# Antibody Fv variants against a gammaproteobacterial DUF4031 protein

A loop histidine, contacted by both chains of the starting antibody, marked this site on a DUF4031 domain-containing protein from Gammaproteobacteria. Around it lay an aspartate, several aromatic residues and an arginine-rich helix. All structures and binding effects described here were predicted by computation, and none was measured in a laboratory.

Target sequence: MAVYIDSEGIRWRNRLWCHLVADSLSELHDFARRLGLKRQWFQDHGAYPHYDVTMTVREKALRLGAVDADRFTIVDRSRVLRRELLAQRAVWAERNLQEEVVP

Starting Fv: VH: QVQLVQSGAEVKKPGSSVKVSCKASGGEFSFGDFHWVRQAPGQGLEWIGRIEPYFGDTNYNQKFKGRATITADKSTSTAYMELSSLRSEDTAVYYCARFSSFPSSFKDYWGQGTLVTVSS VL: QIQLTQSPSSLSASVGDRVTITCSASSSVSEIYWYQQKPGKAPKAWIYYDDQLQSGVPSRFSGSGSGTDYTLTISSLQPEDFATYYCSQSFGGILTFGGGTKVEIK

Co-folded model of the target and the binder:
Amino acid sequence: MAVYIDSEGIRWRNRLWCHLVADSLSELHDFARRLGLKRQWFQDHGAYPHYDVTMTVREKALRLGAVDADRFTIVDRSRVLRRELLAQRAVWAERNLQEEVVP
Amino acid sequence: QVQLVQSGAEVKKPGSSVKVSCKASGGEFSFGDFHWVRQAPGQGLEWIGRIEPYFGDTNYNQKFKGRATITADKSTSTAYMELSSLRSEDTAVYYCARFSSFPSSFKDYWGQGTLVTVSS
Amino acid sequence: QIQLTQSPSSLSASVGDRVTITCSASSSVSEIYWYQQKPGKAPKAWIYYDDQLQSGVPSRFSGSGSGTDYTLTISSLQPEDFATYYCSQSFGGILTFGGGTKVEIK
Repeated sequence: MAVYIDSEGIRWRNRLWCHLVADSLSELHDFARRLGLKRQWFQDHGAYPHYDVTMTVREKALRLGAVDADRFTIVDRSRVLRRELLAQRAVWAERNLQEEVVP
Repeated sequence: QVQLVQSGAEVKKPGSSVKVSCKASGGEFSFGDFHWVRQAPGQGLEWIGRIEPYFGDTNYNQKFKGRATITADKSTSTAYMELSSLRSEDTAVYYCARFSSFPSSFKDYWGQGTLVTVSS
Repeated sequence: QIQLTQSPSSLSASVGDRVTITCSASSSVSEIYWYQQKPGKAPKAWIYYDDQLQSGVPSRFSGSGSGTDYTLTISSLQPEDFATYYCSQSFGGILTFGGGTKVEIK
């Protein structure tokens, strides 16, 4: 039941960015919505599901209870989120295959 | 600026193995995957697999499972792809790639490619 | 595993023609990427997130689609658009490419 944020400060397009992750997808998306992030900004195409946030949004995240975390924690939590994403994809694919066979 | 520099071209005999390297510079090595993609002459792009360099997690295209081994060395910022039991069909250019994405932007980085020729 | 089927596999067209390339996914995907590749060169991202043009890509290129069916369109083909175009998707780090569409200029 926790949301984590790093202080990496990756420079991109004249802003400094850091990463937001959580123990589960539902916790992450709920927290991101409270931060005013759009769901479409969620990064699910790589091995590290996350939201990218600016350093200003990081300050708000910390006030809302996000845990300041090191890179190890961010990568570790991202791996957990990835397993959840892949499991959800597999359930969806299984349902669609069954519908095509049974119609 | 992110750069991916691959090892040089190789000529191999059937049945042998090849190990291609990809050295990253100018970017964050331990965050983000290295991908390996090959392209046989006149053919399309074929994903081989990936590695997450911090924990060493990998995934492989099922076609290459059992023959491809992807590794990474954080101390040298280098990823490796080894393909065993080579056949003439494995003649291809092998690319490494990395991707960086943000809410309204995307950037791909590709190595220059490594030609591996398998012939007797 | 997601499979991407591109159509056509190749085409020839005249300068100024409207060209449409399709990419069909075996199941719904979140987004599609398009790569352009010229002979002897690595691929490079051309359109990302379905319809966003990469920096330097001419506005005659556009992308559209959702779910399983996606298209890349060149509104007025130019000689420099000779290339092979690949659609791609990724999810949880697993990458898939379409078979490619080779575009030749007459």

Numbering runs sequentially along each chain and follows no antibody scheme. Antibody residues are labelled heavy or light, and all other numbered residues belong to the target. Each variant was compared with the template, meaning the best design up to that point.

## Heavy Ser104 to Pro and Ser105 to Gly

Heavy Ser104 had no lasting contact, while heavy Ser105 lay against Trp12 and hydrogen-bonded to it. The variant with proline and glycine at these positions was predicted to be much the stronger binder and became the template.

The pose shifted, with the proline resting on Trp12 and Trp17 and the glycine only grazing Trp12. Covering both tryptophans probably outweighed the lost hydrogen bond, though neither substitution was tested alone.

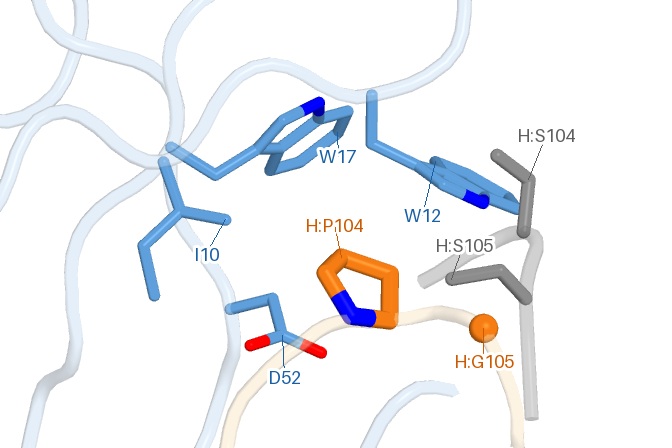
Heavy Ser104 to Pro and Ser105 to Gly near Trp12 and Trp17, with old side chains gray (overlaid on the new pose), new ones orange and target residues blue. Here and below, any dashes link polar atoms that lie close in one sampled model; the text follows the consensus of the predictions, so the two can differ.

## Heavy Asp57 to Tyr, light Gly93 to Asn

Heavy Asp57 formed salt bridges with Arg79 and Arg83, and light Gly93 bonded backbone to backbone with His45 and Gly46. Substituting tyrosine and asparagine gave what was probably a far worse binder.

It could not be placed reliably on the target. Lost charge pairing or a crowded backbone contact may have been responsible.

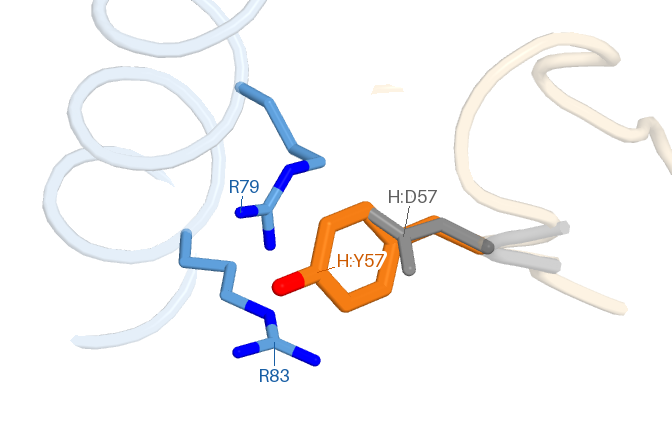
Heavy Asp57 to Tyr near Arg79 and Arg83, overlaid on the template's pose.

## Heavy Arg50 to Gln, light Phe91 to Arg

Heavy Arg50 sat near the similarly charged Arg82, and light Phe91 nestled against Asp44, Leu85, Leu86 and Arg89. The computed verdict on glutamine and arginine here was a severely impaired binder.

No dependable pose emerged. Placing a positive charge beside the leucines and Arg89 plausibly cost more than any relief near Arg82.

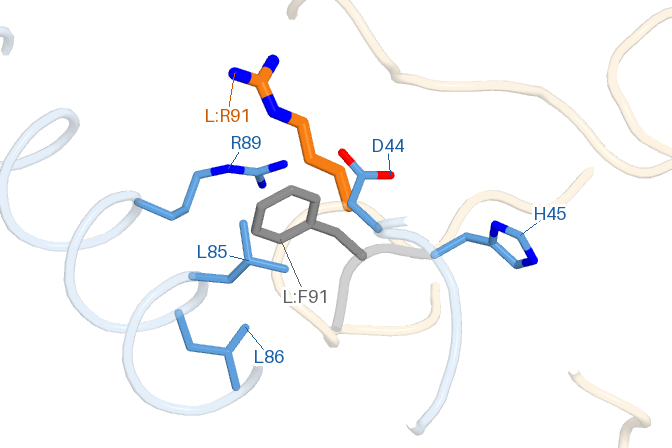
Light Phe91 to Arg near Leu85, Leu86 and Arg89, overlaid on the template's pose.

## Heavy Tyr54 to Leu and Asp57 to Thr, light Phe91 to Glu

Heavy Tyr54 leaned on Phe72, heavy Asp57 paired with the helix arginines, and light Phe91 covered the leucine patch. With all three replaced, the variant was predicted to be much the weaker binder.

Its placement was uncertain. Both charges had now fared badly at light 91, suggesting a need for hydrophobic contact, although other substitutions accompanied each.

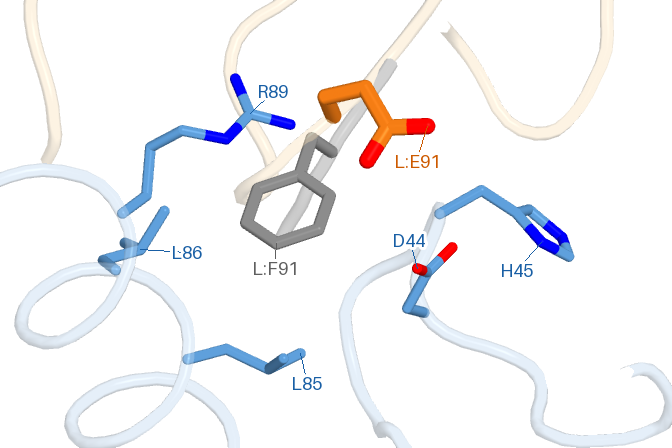
Light Phe91 to Glu near Asp44, Leu85 and Leu86, overlaid on the template's pose.

## Heavy Pro103 to Gly

Heavy Pro103, in CDR-H3, only brushed Ile10. Glycine there gave a far better predicted binder and was carried forward.

Its backbone hydrogen-bonded to His19 and Asp52, while heavy Phe102 gave up its own bond to His19. Unlike proline, glycine has a backbone NH and bends freely, which likely let the loop reach these polar strand residues.

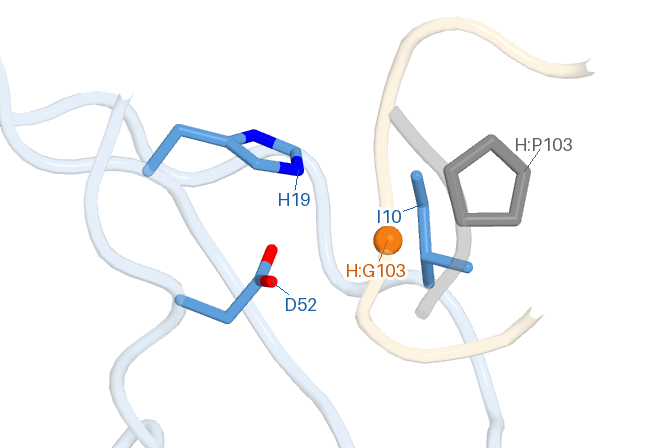
Heavy Pro103 to Gly beside Ile10, His19 and Asp52.

## Heavy Asp57 to Leu and Phe102 to Ser, light Ser30 to Asn

Heavy Asp57 bridged to Arg79 and Arg83, and light Ser30 bonded to Asp44. Heavy Phe102 sat among His19, Tyr48, Arg71, Ile74 and Val75. The modelled verdict on replacing them was a greatly impaired binder.

The complex had no trustworthy pose. Emptying the pocket around the phenyl ring and removing the salt bridges were both plausible causes.

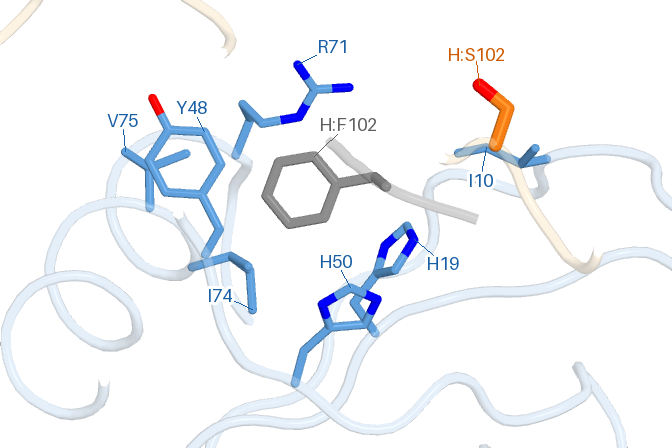
Heavy Phe102 to Ser near His19, Tyr48, Ile74 and Val75, overlaid on the template's pose.

## Heavy Gly103 to Gln, light Gly92 to Gln

Both glycines bonded through their backbones, heavy Gly103 to His19 and Asp52, and light Gly92 to Asp44 and Arg82. The double glutamine variant was predicted to bind far more weakly.

Light Gln92 kept its bonds and added contacts with the helix, whereas heavy Gln103 lost its bonds. This pointed to the heavy substitution without proving it responsible.

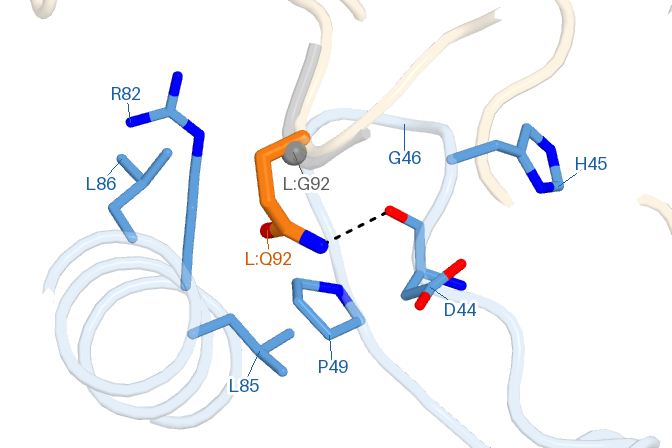
Light Gly92 to Gln beside Asp44, His45, Arg82 and Leu86.

## Heavy Tyr54 to Ala, light Gly92 to Asp

Heavy Tyr54 rested on Phe72, and light Gly92 linked Asp44 and Arg82. Alanine and aspartate in their place probably made a much worse binder.

The pose moved, heavy Ala54 made no persistent contact, and light Asp92 met Leu86 but lost the backbone bonds. Repulsion from Asp44 may have added to the loss of aromatic packing.

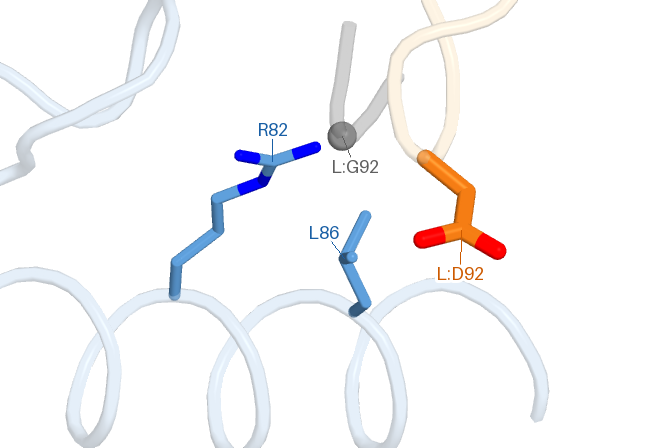
Light Gly92 to Asp near Arg82 and Leu86, with the template overlaid on the new pose.

## Heavy Gly105 to Ile, light Phe91 to Tyr

Heavy Gly105 skimmed Trp12, and light Phe91 occupied the leucine patch. For isoleucine and tyrosine together, the computed verdict was a badly impaired binder.

The tyrosine kept the ring's contacts and the isoleucine reached Trp12. However, heavy Gly103 lost its backbone bonds and heavy Pro104 left Trp17, so the branched side chain may have distorted CDR-H3.

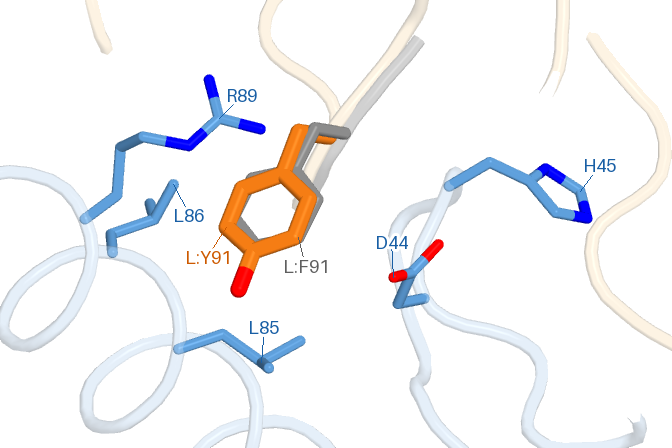
Light Phe91 to Tyr among Asp44, Leu85, Leu86 and Arg89.

## Heavy Glu28 to Thr, Gly32 to Glu and Arg50 to Asn

Heavy Glu28 had no stable partner, heavy Gly32 bonded through its backbone to Tyr48, and heavy Arg50 lay near Arg82. The triple variant was expected to be a much weaker binder.

Heavy Glu32 hardly reached Tyr48, though heavy Phe31 picked up a bond to it, and the like-charge pairing was gone. These modest changes did not explain so large a drop.

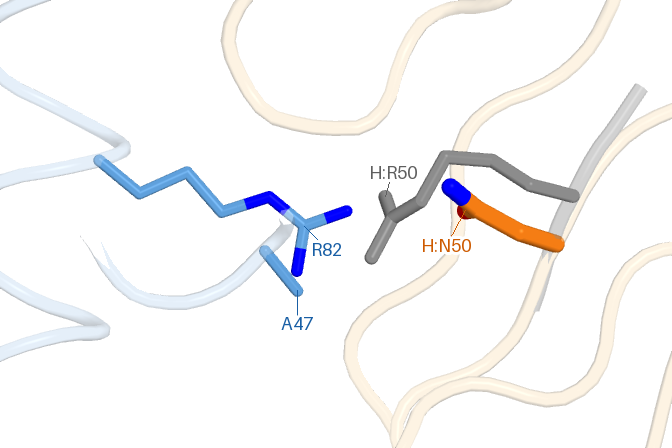
Heavy Arg50 to Asn near Ala47 and Arg82.

## Light Ser30 to Pro, Glu31 to Arg and Gln52 to Leu

Light Ser30 bonded to Asp44, light Glu31 held a negative charge near that same acid, and light Gln52 bonded to Arg13. Replacing all three was probably neutral for binding, and the template stayed.

Light Arg31 bonded to the backbones of Gln40 and Phe42, and light Leu52 met Trp12. These gains may simply have offset the lost hydrogen bonds.

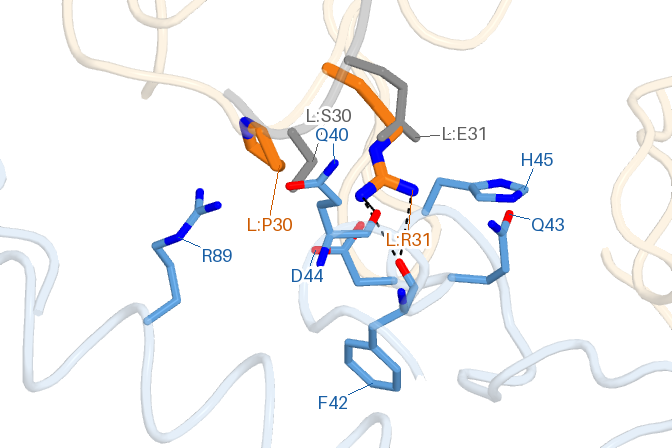
Light Glu31 to Arg and Ser30 to Pro near Gln40, Phe42 and Asp44.

## Heavy Gly32 to Ser, light Glu31 to Lys and Ser90 to Leu

Heavy Gly32 bonded to Tyr48, light Glu31 still faced Asp44, and light Ser90 touched His45 and bonded to its backbone. The predicted verdict was an improved binder, which became the template.

Light Lys31 formed a salt bridge with Asp44 and bonded to the Phe42 backbone. Light Leu90 lay against His45, heavy Ser32 lost contact, and heavy Asp33 engaged Ala47. Turning repulsion into attraction was a likely contributor, though it was not isolated.

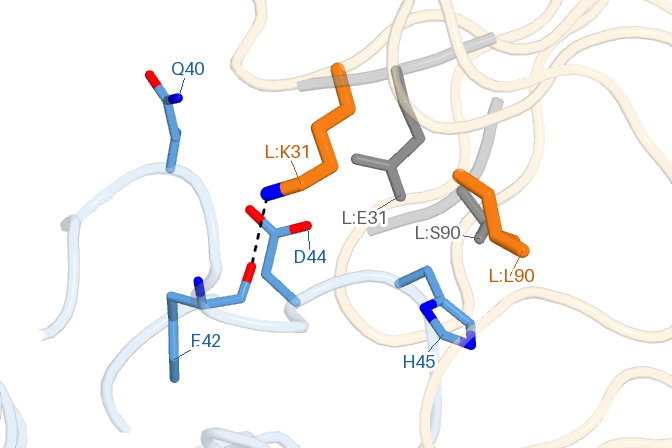
Light Glu31 to Lys and Ser90 to Leu near Phe42, Asp44 and His45.

## Light Leu90 to Gln

Light Leu90 rested against His45. The glutamine variant was predicted to bind neither more strongly nor more weakly, so leucine stayed.

Glutamine made the same contact, suggesting that this position did not require a hydrophobic side chain.

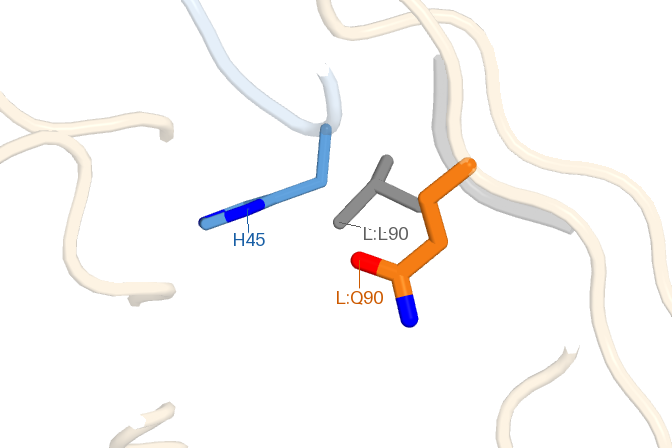
Light Leu90 to Gln beside His45.

## Light Gly92 to Ala

Light Gly92 held Asp44 and Arg82 through its backbone. Alanine was probably a neutral change and was not retained.

It preserved those bonds, added one to His45 and touched Leu86, which light Phe91 released. A methyl group apparently fitted without net benefit.

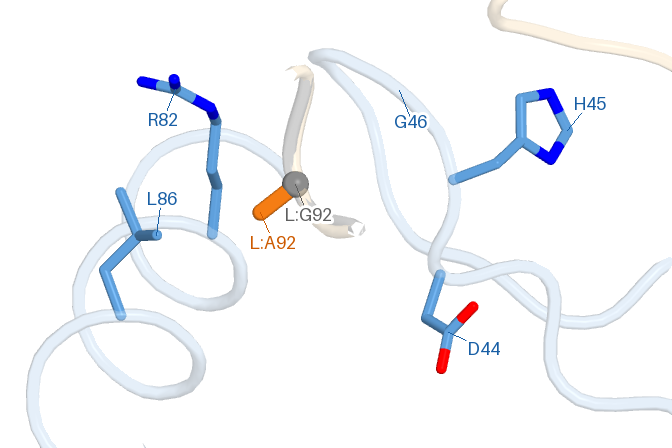
Light Gly92 to Ala near Asp44, His45, Arg82 and Leu86.

## Heavy Pro104 to Leu

Heavy Pro104 sat against Trp12, Trp17 and Asp52. The computed verdict on leucine was an impaired binder.

Leucine touched the same residues, but heavy Gly103 lost its bond to His19 and light Lys31 its salt bridge. Proline's rigid ring therefore seemed to shape the loop as well as supply packing.

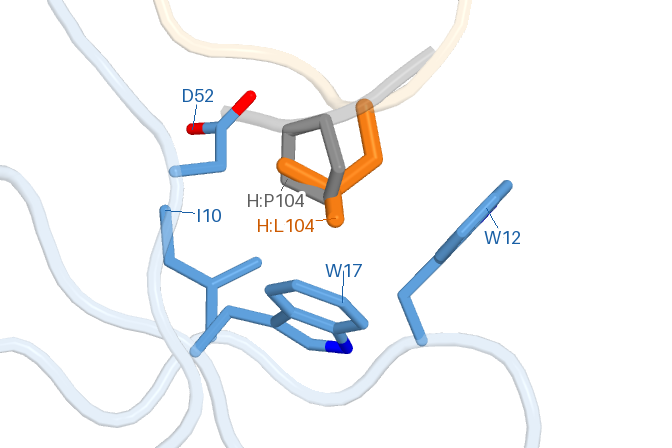
Heavy Pro104 to Leu against Trp12, Trp17 and Asp52.

## Heavy Ser101 to Asn, light Gly92 to Phe

Heavy Ser101 touched Tyr48, and light Gly92 bonded to Asp44 and Arg82. Enlarging them to asparagine and phenylalanine probably gave a worse binder.

Both added contacts, the asparagine with Gly46 and Ala47, and the ring with Arg82 and Leu86. Yet light Phe91 lost Leu86 and light Gln89 lost its bond to Arg89, so the extra bulk may have displaced better interactions.

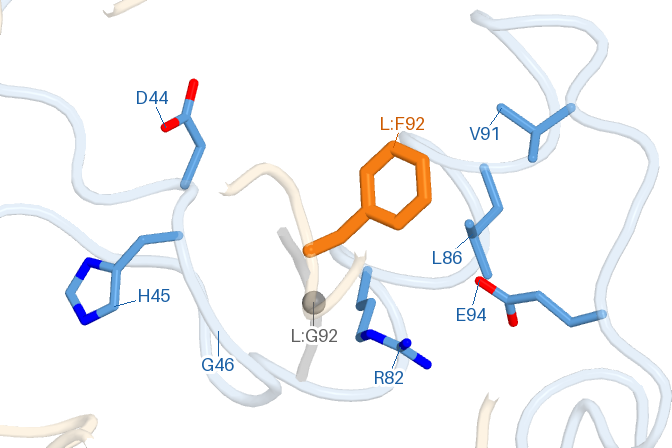
Light Gly92 to Phe near Asp44, Arg82 and Leu86.

## Heavy Glu28 to Asp, light Ile94 to Phe

In this template, heavy Glu28 formed a salt bridge with Arg71, and light Ile94 grazed Leu86. The variant was predicted to bind about equally well and was not adopted.

The shorter acid lost the bridge while the phenylalanine settled on Leu86, possibly an even trade.

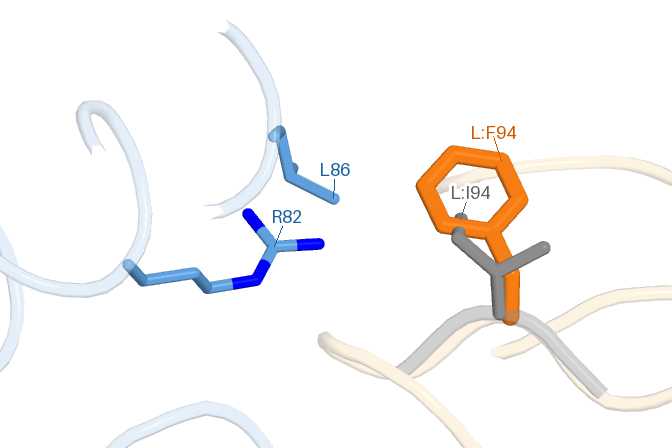
Light Ile94 to Phe near Arg82 and Leu86.

## The overall best design

The top-ranked design carried heavy Ser32, Gly103, Pro104 and Gly105 with light Lys31 and Leu90. It was predicted to bind far better than the starting Fv, through a confidently modelled interface.

Final Fv: VH: QVQLVQSGAEVKKPGSSVKVSCKASGGEFSFSDFHWVRQAPGQGLEWIGRIEPYFGDTNYNQKFKGRATITADKSTSTAYMELSSLRSEDTAVYYCARFSSFGPGFKDYWGQGTLVTVSS VL: QIQLTQSPSSLSASVGDRVTITCSASSSVSKIYWYQQKPGKAPKAWIYYDDQLQSGVPSRFSGSGSGTDYTLTISSLQPEDFATYYCSQLFGGILTFGGGTKVEIK

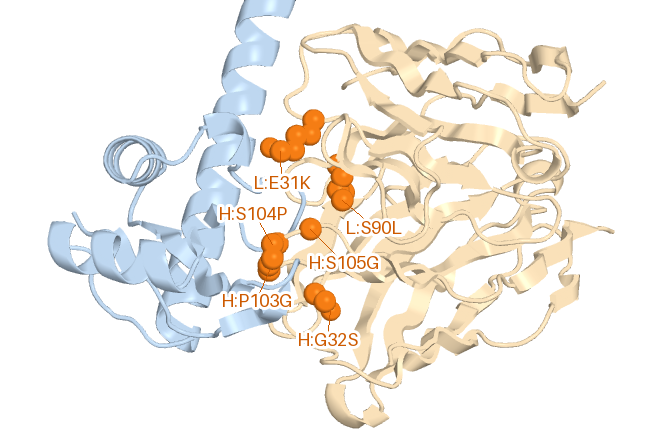
The whole final complex, with the target pale blue, the binder pale orange and side chains that differ from the start as orange spheres.

## What the predictions favored

In CDR-H3, the predictions favored an aromatic ring at heavy 102 against Tyr48, Ile74 and Val75, glycine at heavy 103 for backbone bonding to His19, proline at heavy 104 on the tryptophans, and a small residue at heavy 105. Heavy Gly103 and Pro104 had the firmest support, from single substitutions.

Elsewhere, the evidence came mostly from combined substitutions. It favored complementary charges, with aspartate at heavy 57 facing Arg79 and lysine at light 31 facing Asp44, along with phenylalanine at light 91 on Leu85 and Leu86. Light 90 accepted leucine or glutamine against His45, and light 92 accepted glycine or alanine.

The predictions argued against charge at light 91, bulk or acidity at light 92, and removing the acid at heavy 57 or the rings at heavy 54 and 102. Larger side chains that added contacts while disturbing their neighbours' hydrogen bonds tended to lower predicted binding.